The target is a UspA domain-containing protein from Sphingomonadaceae.

Target sequence: MRIYLTVIDDTPEALIALRFAARRAVKTGGGVEILALLPPQEFIPFGGVQATIEDEQQRHAEGLVARAAGTLLEESGVRPSITVRSGDGPKVIRALIAENPQIAALVLGAAADGAPGALVTHFAADVGALPVPLMIVPGGLSAEAIDRLS

Starting minibinder: MSKAEKKAEAILEALKKNNSDNKVFILWPGDENDKKPYALVYRDEDGEYKIEYFSSVEEAEELWDSI

The predicted pose of the binder on its target:
């Protein structure tokens, strides 16, 4: 089974990349894995503040994933695998690919305006060392344009 | 050379440097002169590194699925 790995966050391009990954999964009889990245944790000397920040980040990530997974299931019938990890984005992504040999491609959304985003910039520059194909999907691609592709 | 073409060439060079068989589907939004804004960068069966440009995602996907 081919799994398309995508990363979810608050950006509109992340949702577009997720929808494209679902389209690929439906066409290939594969699946989608959703990664929600939490920032690397910094030590803060006030422990109560640190715990509150971490709780809010976790709840925010869980909310993003729940909404994305629900939309994906409703629109495509694909039930995604869900992973929430904290850490350096490129390192976390490479670790996931190493852990799951069914991951067949990395699908990333590129911002419609300005710079494409840190993950896209990193993996485009380092694509020769990436063990799976890379799909960079434009953030300007509308939901209707994605639907017309099927 | 458009912004999309410059980025596709950079990816091609990255694949060459690493002797990689990887494939990359890209679109860089915001390039107004692009009649073919979608690109695939890959190494073909003969070992030649290629960039193919497309006017539609469907055409790019067709090649992607064949390589």
């Amino acid at each position: 089974m081919r799994i398309y790995l995508t990363v979810i966050d608050d950006t509109p391009e992340a949702l577009i990349a997720l929808r494209f990954a679902a389209r690929r999964a439906v066409k290939t009889g594969g699946g989608v894995e959703i990664l929600a990245l939490l920032p690397p944790q910094e030590f803060i000397p006030f422990g109560g503040v640190q715990a509150t920040i971490e709780d809010e980040q976790q709840r925010h990530a869980e909310g993003l994933v729940a909404r994305a997974a629900g939309t994906l299931l409703e629109e495509s019938g694909v039930r995604p695998s869900i992973t929430v990890r904290s850490g350096d984005g490129p390192k976390v992504i490479r670790a996931l690919i190493a852990e799951n040999p069914q991951i067949a491609a990395l699908v990333l959304g590129a911002a419609a305006d300005g710079a494409p985003g840190a993950l896209v910039t990193h993996f485009a520059a380092d694509v020769g060392a990436l063990p799976v194909p890379l799909m960079i999907v434009p953030g300007g691609l509308s939901a209707e344009a994605i639907d017309r592709l099927s | 050379m458009s912004k999309a073409e410059k980025k596709a060439e950079a990816i091609l060079e990255a694949l060459k440097k690493n002797n990689s068989d990887n494939k990359v589907f890209i679109l860089w939004p915001g390039d107004e002169n692009d009649k073919k804004p979608y690109a695939l960068v890959y190494r073909d069966e003969d070992g030649e590194y290629k960039i193919e440009y497309f006017s539609s995602v469907e055409e790019a996907e067709e090649l992607w699925d064949s390589i």

Every structure and outcome here reflects a computed view of the interface, not a laboratory measurement.

E61K, in the binder's second helix, scored far below the starting design. E61 had formed salt bridges with the target's R23, R24 and K27, and with lysine there the binder could not be placed reliably. Repulsion from that positive patch was the likely cause.

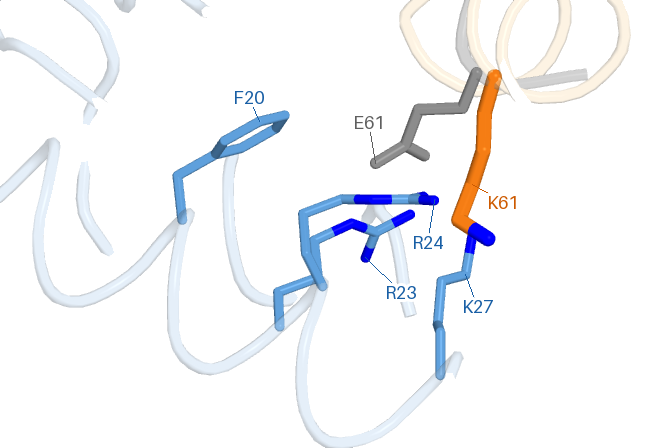
E61K overlaid on the parent's pose, with the old side chain in gray, the new one in orange and target residues F20, R23, R24 and K27 in blue. In every panel, a dashed line is a polar contact in that particular model; the text counts only contacts that most of the models share.

Y38L, in the second strand, was predicted to be tolerated, and the parent stayed in place. The tyrosine had only grazed target L141, while leucine made no consistent contact. In this pose, the position seemed to contribute little.

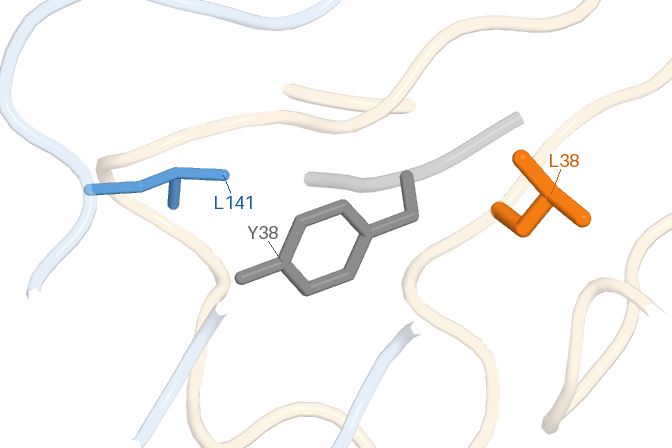
Y38L beside target L141.

The loop mutation P29D ranked about level with the parent and was not kept. Proline had rested against target P138, which aspartate scarcely reached. The binder's neighboring W28 also lost contact with target P116 and V120, at no apparent net cost.

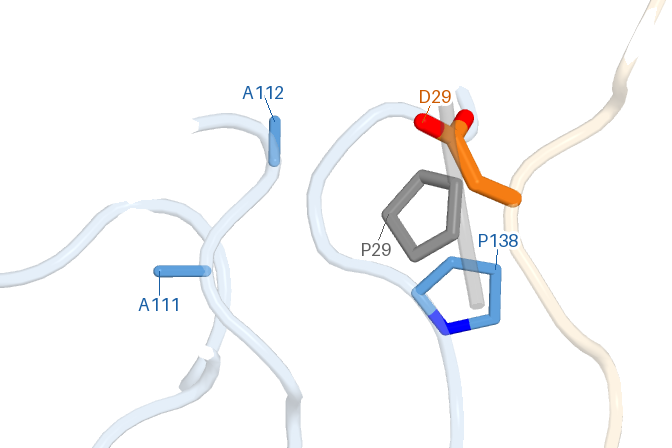
P29D with target A111, A112 and P138.

With E61M, the modelled interaction got stronger, and this variant became the parent. Methionine gave up the salt bridges and packed against target F20, R24, M135 and L149. A flexible, nonpolar side chain apparently gained more from the hydrophobic surface beside the positive patch than glutamate had from the charges.

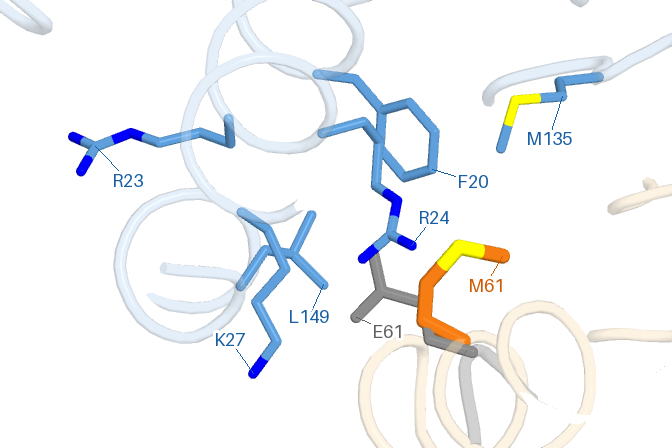
E61M among target F20, R23, R24, K27, M135 and L149.

V57A, a helical turn away, was probably a poorer predicted binder. Valine had packed against target F20 and L149, whereas alanine only brushed L149 and S150. The binder's M61 also lost F20 and L149, suggesting that the smaller residue left this area underfilled.

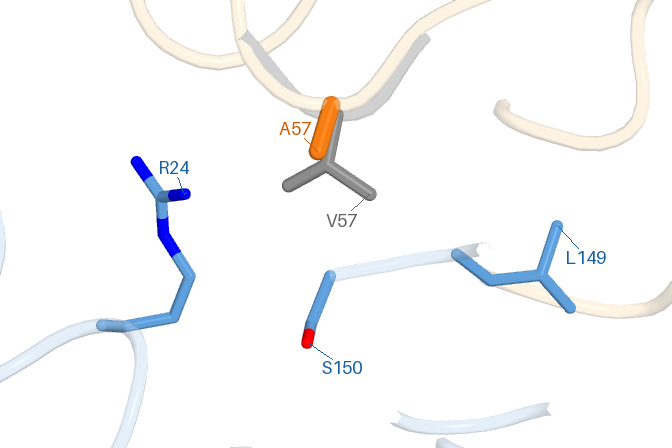
V57A near target R24, L149 and S150, with the parent overlaid on the new pose.

D65Y, near the end of the same helix, ranked far lower than the parent. Aspartate had formed a salt bridge with target R24, and the variant yielded no dependable pose. The lost charge, the bulky ring or both may have been responsible.

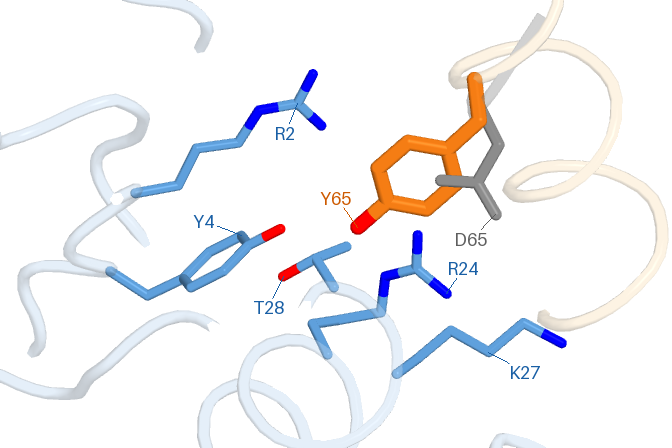
D65Y overlaid on the parent's pose, with target R2, Y4, R24, K27 and T28.

V57L scored far above the parent and was carried forward. The pose shifted, with leucine lying against target S150 where valine had touched F20 and L149. The binder's L27 gained packing against target V137 and L149, and its Y38 gained a hydrogen bond to the L149 backbone. These gains seemingly outweighed the loss of some M61 packing and of the salt bridge from D65 to target R24. Much of the benefit may therefore have come from reseating the binder.

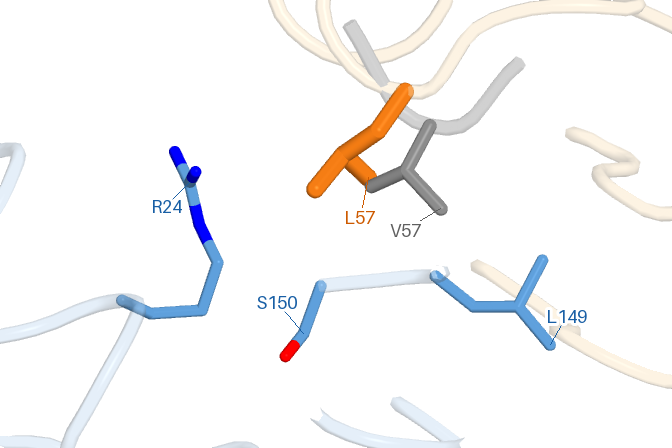
V57L near target R24, L149 and S150, with the parent overlaid on the new pose.

Y38F was predicted to be severely damaging. Phenylalanine still packed against target L149 but lacked the hydroxyl that had bonded to its backbone, which likely explained the drop. A tyrosine that had been replaceable in the earlier pose now appeared important.

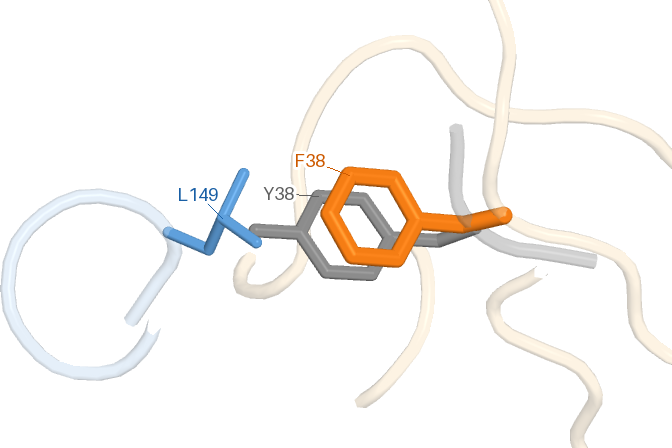
Y38F beside target L149.

A14N, in the first helix, left the modelled interaction essentially unchanged and was not adopted. Alanine had lightly touched target A124, A125, V127 and G128. Asparagine packed against V127 and hydrogen-bonded to the backbones of A125, V127 and G128. Those bonds may only have repaid the cost of taking polar groups out of water.

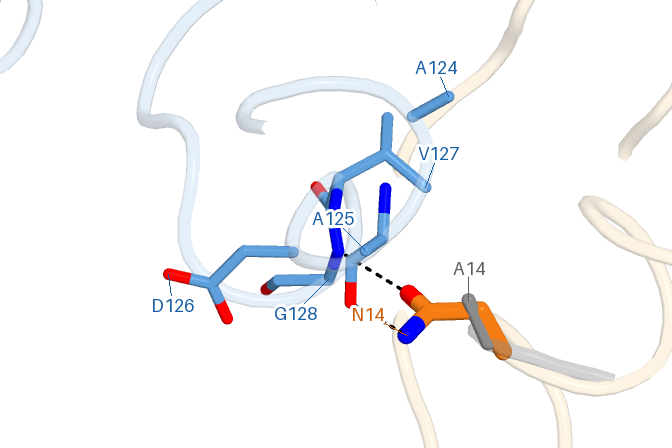
A14N alongside target residues A124 through G128.

S20N, in the loop after that helix, ranked lower than the parent. Serine had bonded to the backbone of target G128, and asparagine reached those of V127 and L130 as well. However, the pose shifted and the binder's N22 lost its bonds to the target backbone at V127 and V132, so the new bonds may have displaced more useful ones.

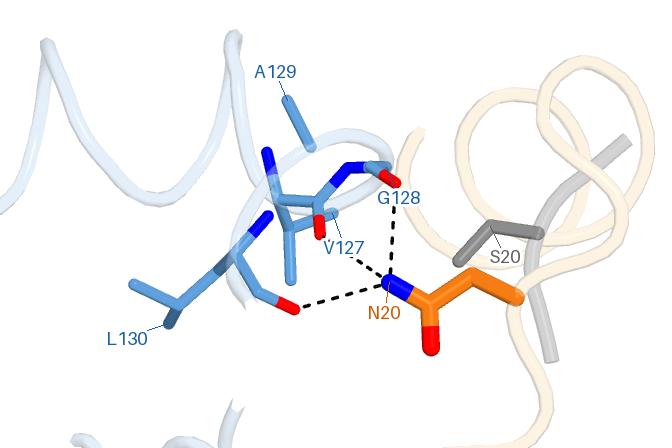
S20N with target V127, G128, A129 and L130.

W64I, in the second helix, made a far poorer predicted binder. Tryptophan had covered target P133 and M135, and without it no convincing arrangement of the complex emerged. The smaller, branched isoleucine presumably could not replace that broad ring.

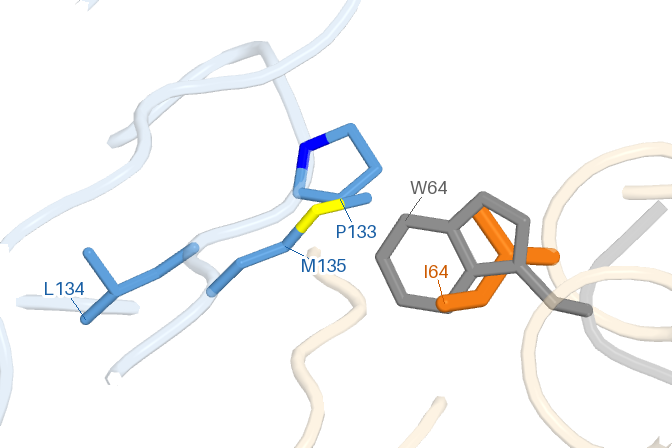
W64I with target P133, L134 and M135.

K23M, in the first strand, made the modelled interaction much weaker. Both residues packed against target P133 and shared a backbone hydrogen bond with L134, and the variant even gained packing elsewhere. The contacts did not explain this result.

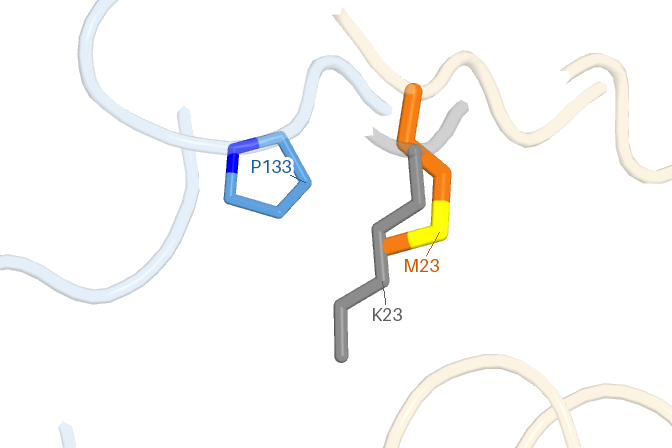
K23M beside target P133.

N18Q, in the first helix, ranked higher and became the new parent. Asparagine had simply rested against target G128. Glutamine kept that contact, packed against and hydrogen-bonded to D126, and bonded to the backbones of V127 and G128. Its extra methylene probably brought the amide within reach of these partners, while the binder's N22 kept its own bonds.

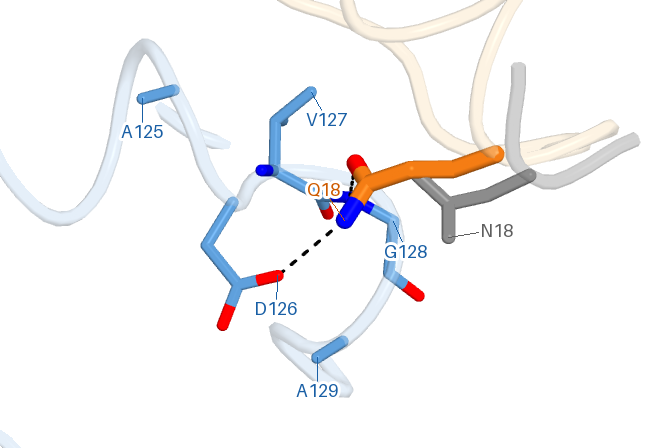
N18Q alongside target residues A125 through A129.

L27D, in the first strand, scored far below the parent. Leucine had packed against target V137, P138 and L149. Aspartate kept the backbone hydrogen bond to I136 but packed only against P138, and the binder's W28 lost contacts too. A short, charged side chain was likely a poor match for this nonpolar surface.

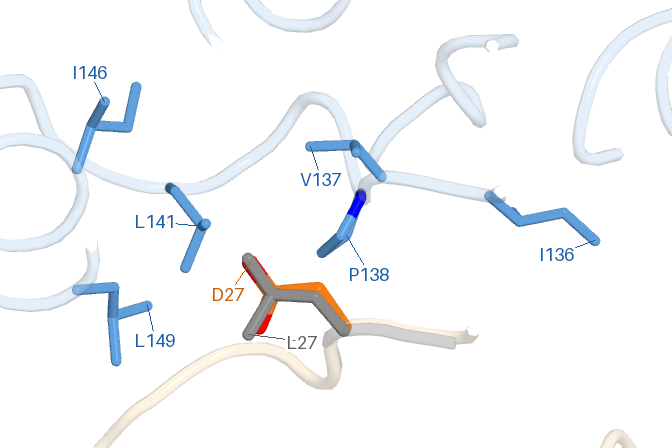
L27D among target I136, V137, P138, L141, I146 and L149.

At the same position, L27W was predicted to be damaging. Tryptophan retained target P138 and L149 and reached F20 and L141, but lost V137. The binder's Q18 also lost its bond to target D126, and W28 shed some packing. The ring may have suited the surface chemically while being too bulky to leave other contacts intact.

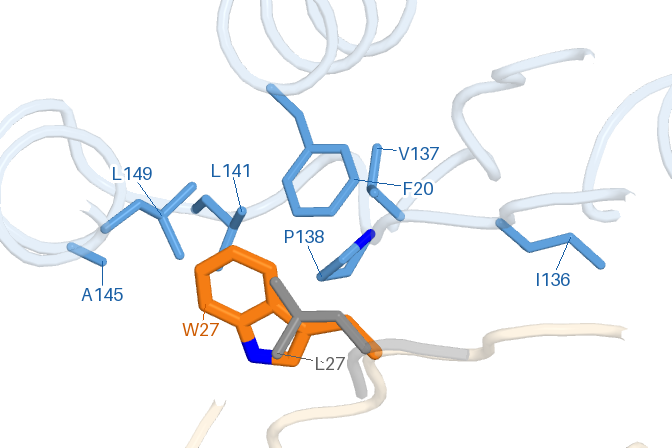
L27W among target F20, I136, V137, P138, L141, A145 and L149.

The modelled interaction got far weaker with S20H. In this parent, serine only skimmed target V127 and G128, whereas histidine packed against G128 and bonded to its backbone. Elsewhere, binder L27 lost target L149 and binder W28 lost target A112. As with asparagine, a larger residue here may have disturbed the wider fit.

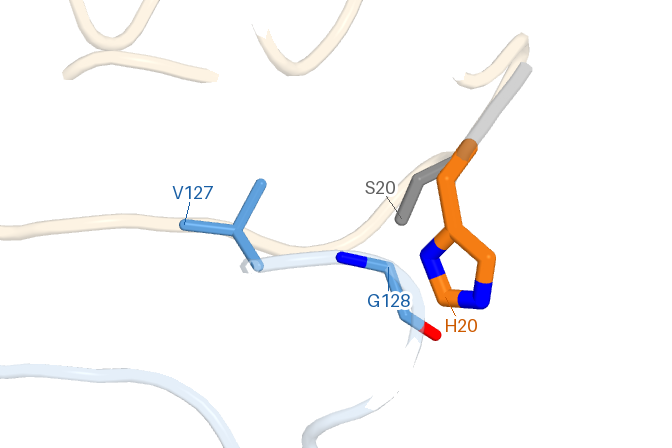
S20H with target V127 and G128.

L27K ranked far lower than the parent. Like aspartate, lysine preserved the backbone bond to target I136 and the contact with P138 but lost V137 and L149, and the binder's W28 again lost packing. The similar result with opposite charges suggested a need for nonpolar character here.

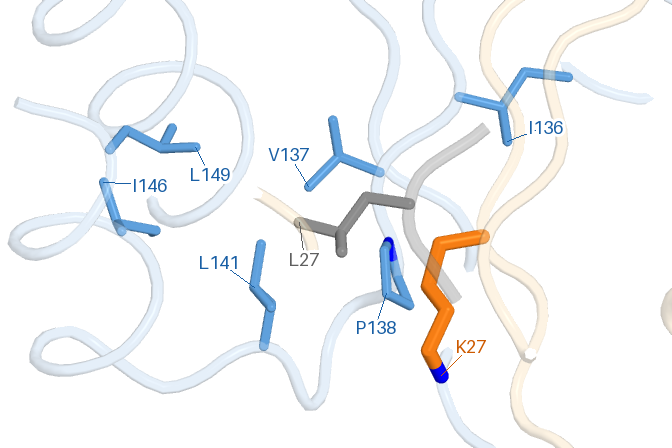
L27K among target I136, V137, P138, L141, I146 and L149.

The best design overall was N18Q+V57L+E61M, which scored far above the start and had a confidently predicted interface.

Final sequence: MSKAEKKAEAILEALKKQNSDNKVFILWPGDENDKKPYALVYRDEDGEYKIEYFSSLEEAMELWDSI

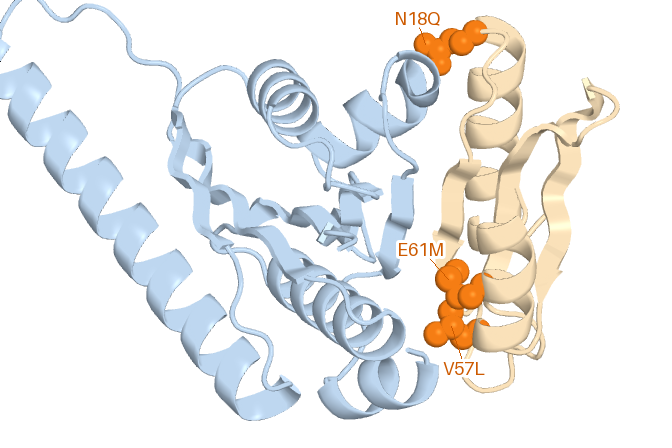
The final complex, with the target in pale blue, the binder in pale orange and the side chains of N18Q+V57L+E61M as orange spheres.

For this target, the predictions favored a binder whose first strand paired with the target's, through backbone bonds from K23, F25 and L27 to target L134 and I136. Nonpolar side chains surrounded that pairing: F25 against target F20 and M135, a medium-sized leucine at 27 against V137, P138 and L149, and a broad tryptophan at 64 over P133 and M135. The second helix did best with leucine at 57 and methionine at 61, alongside an aspartate at 65 that ended up paired with target R2.

The favored polar contacts largely went to the target's backbone, from binder Q18 and N22 around target V127 and from the Y38 hydroxyl to target L149. The predictions argued against either charge or a bulky ring at binder position 27, lysine at 61, tyrosine at 65, methionine in place of K23, and enlarging S20. Extra hydrogen bonds alone did not ensure a better predicted binder, especially when they came at the expense of existing contacts.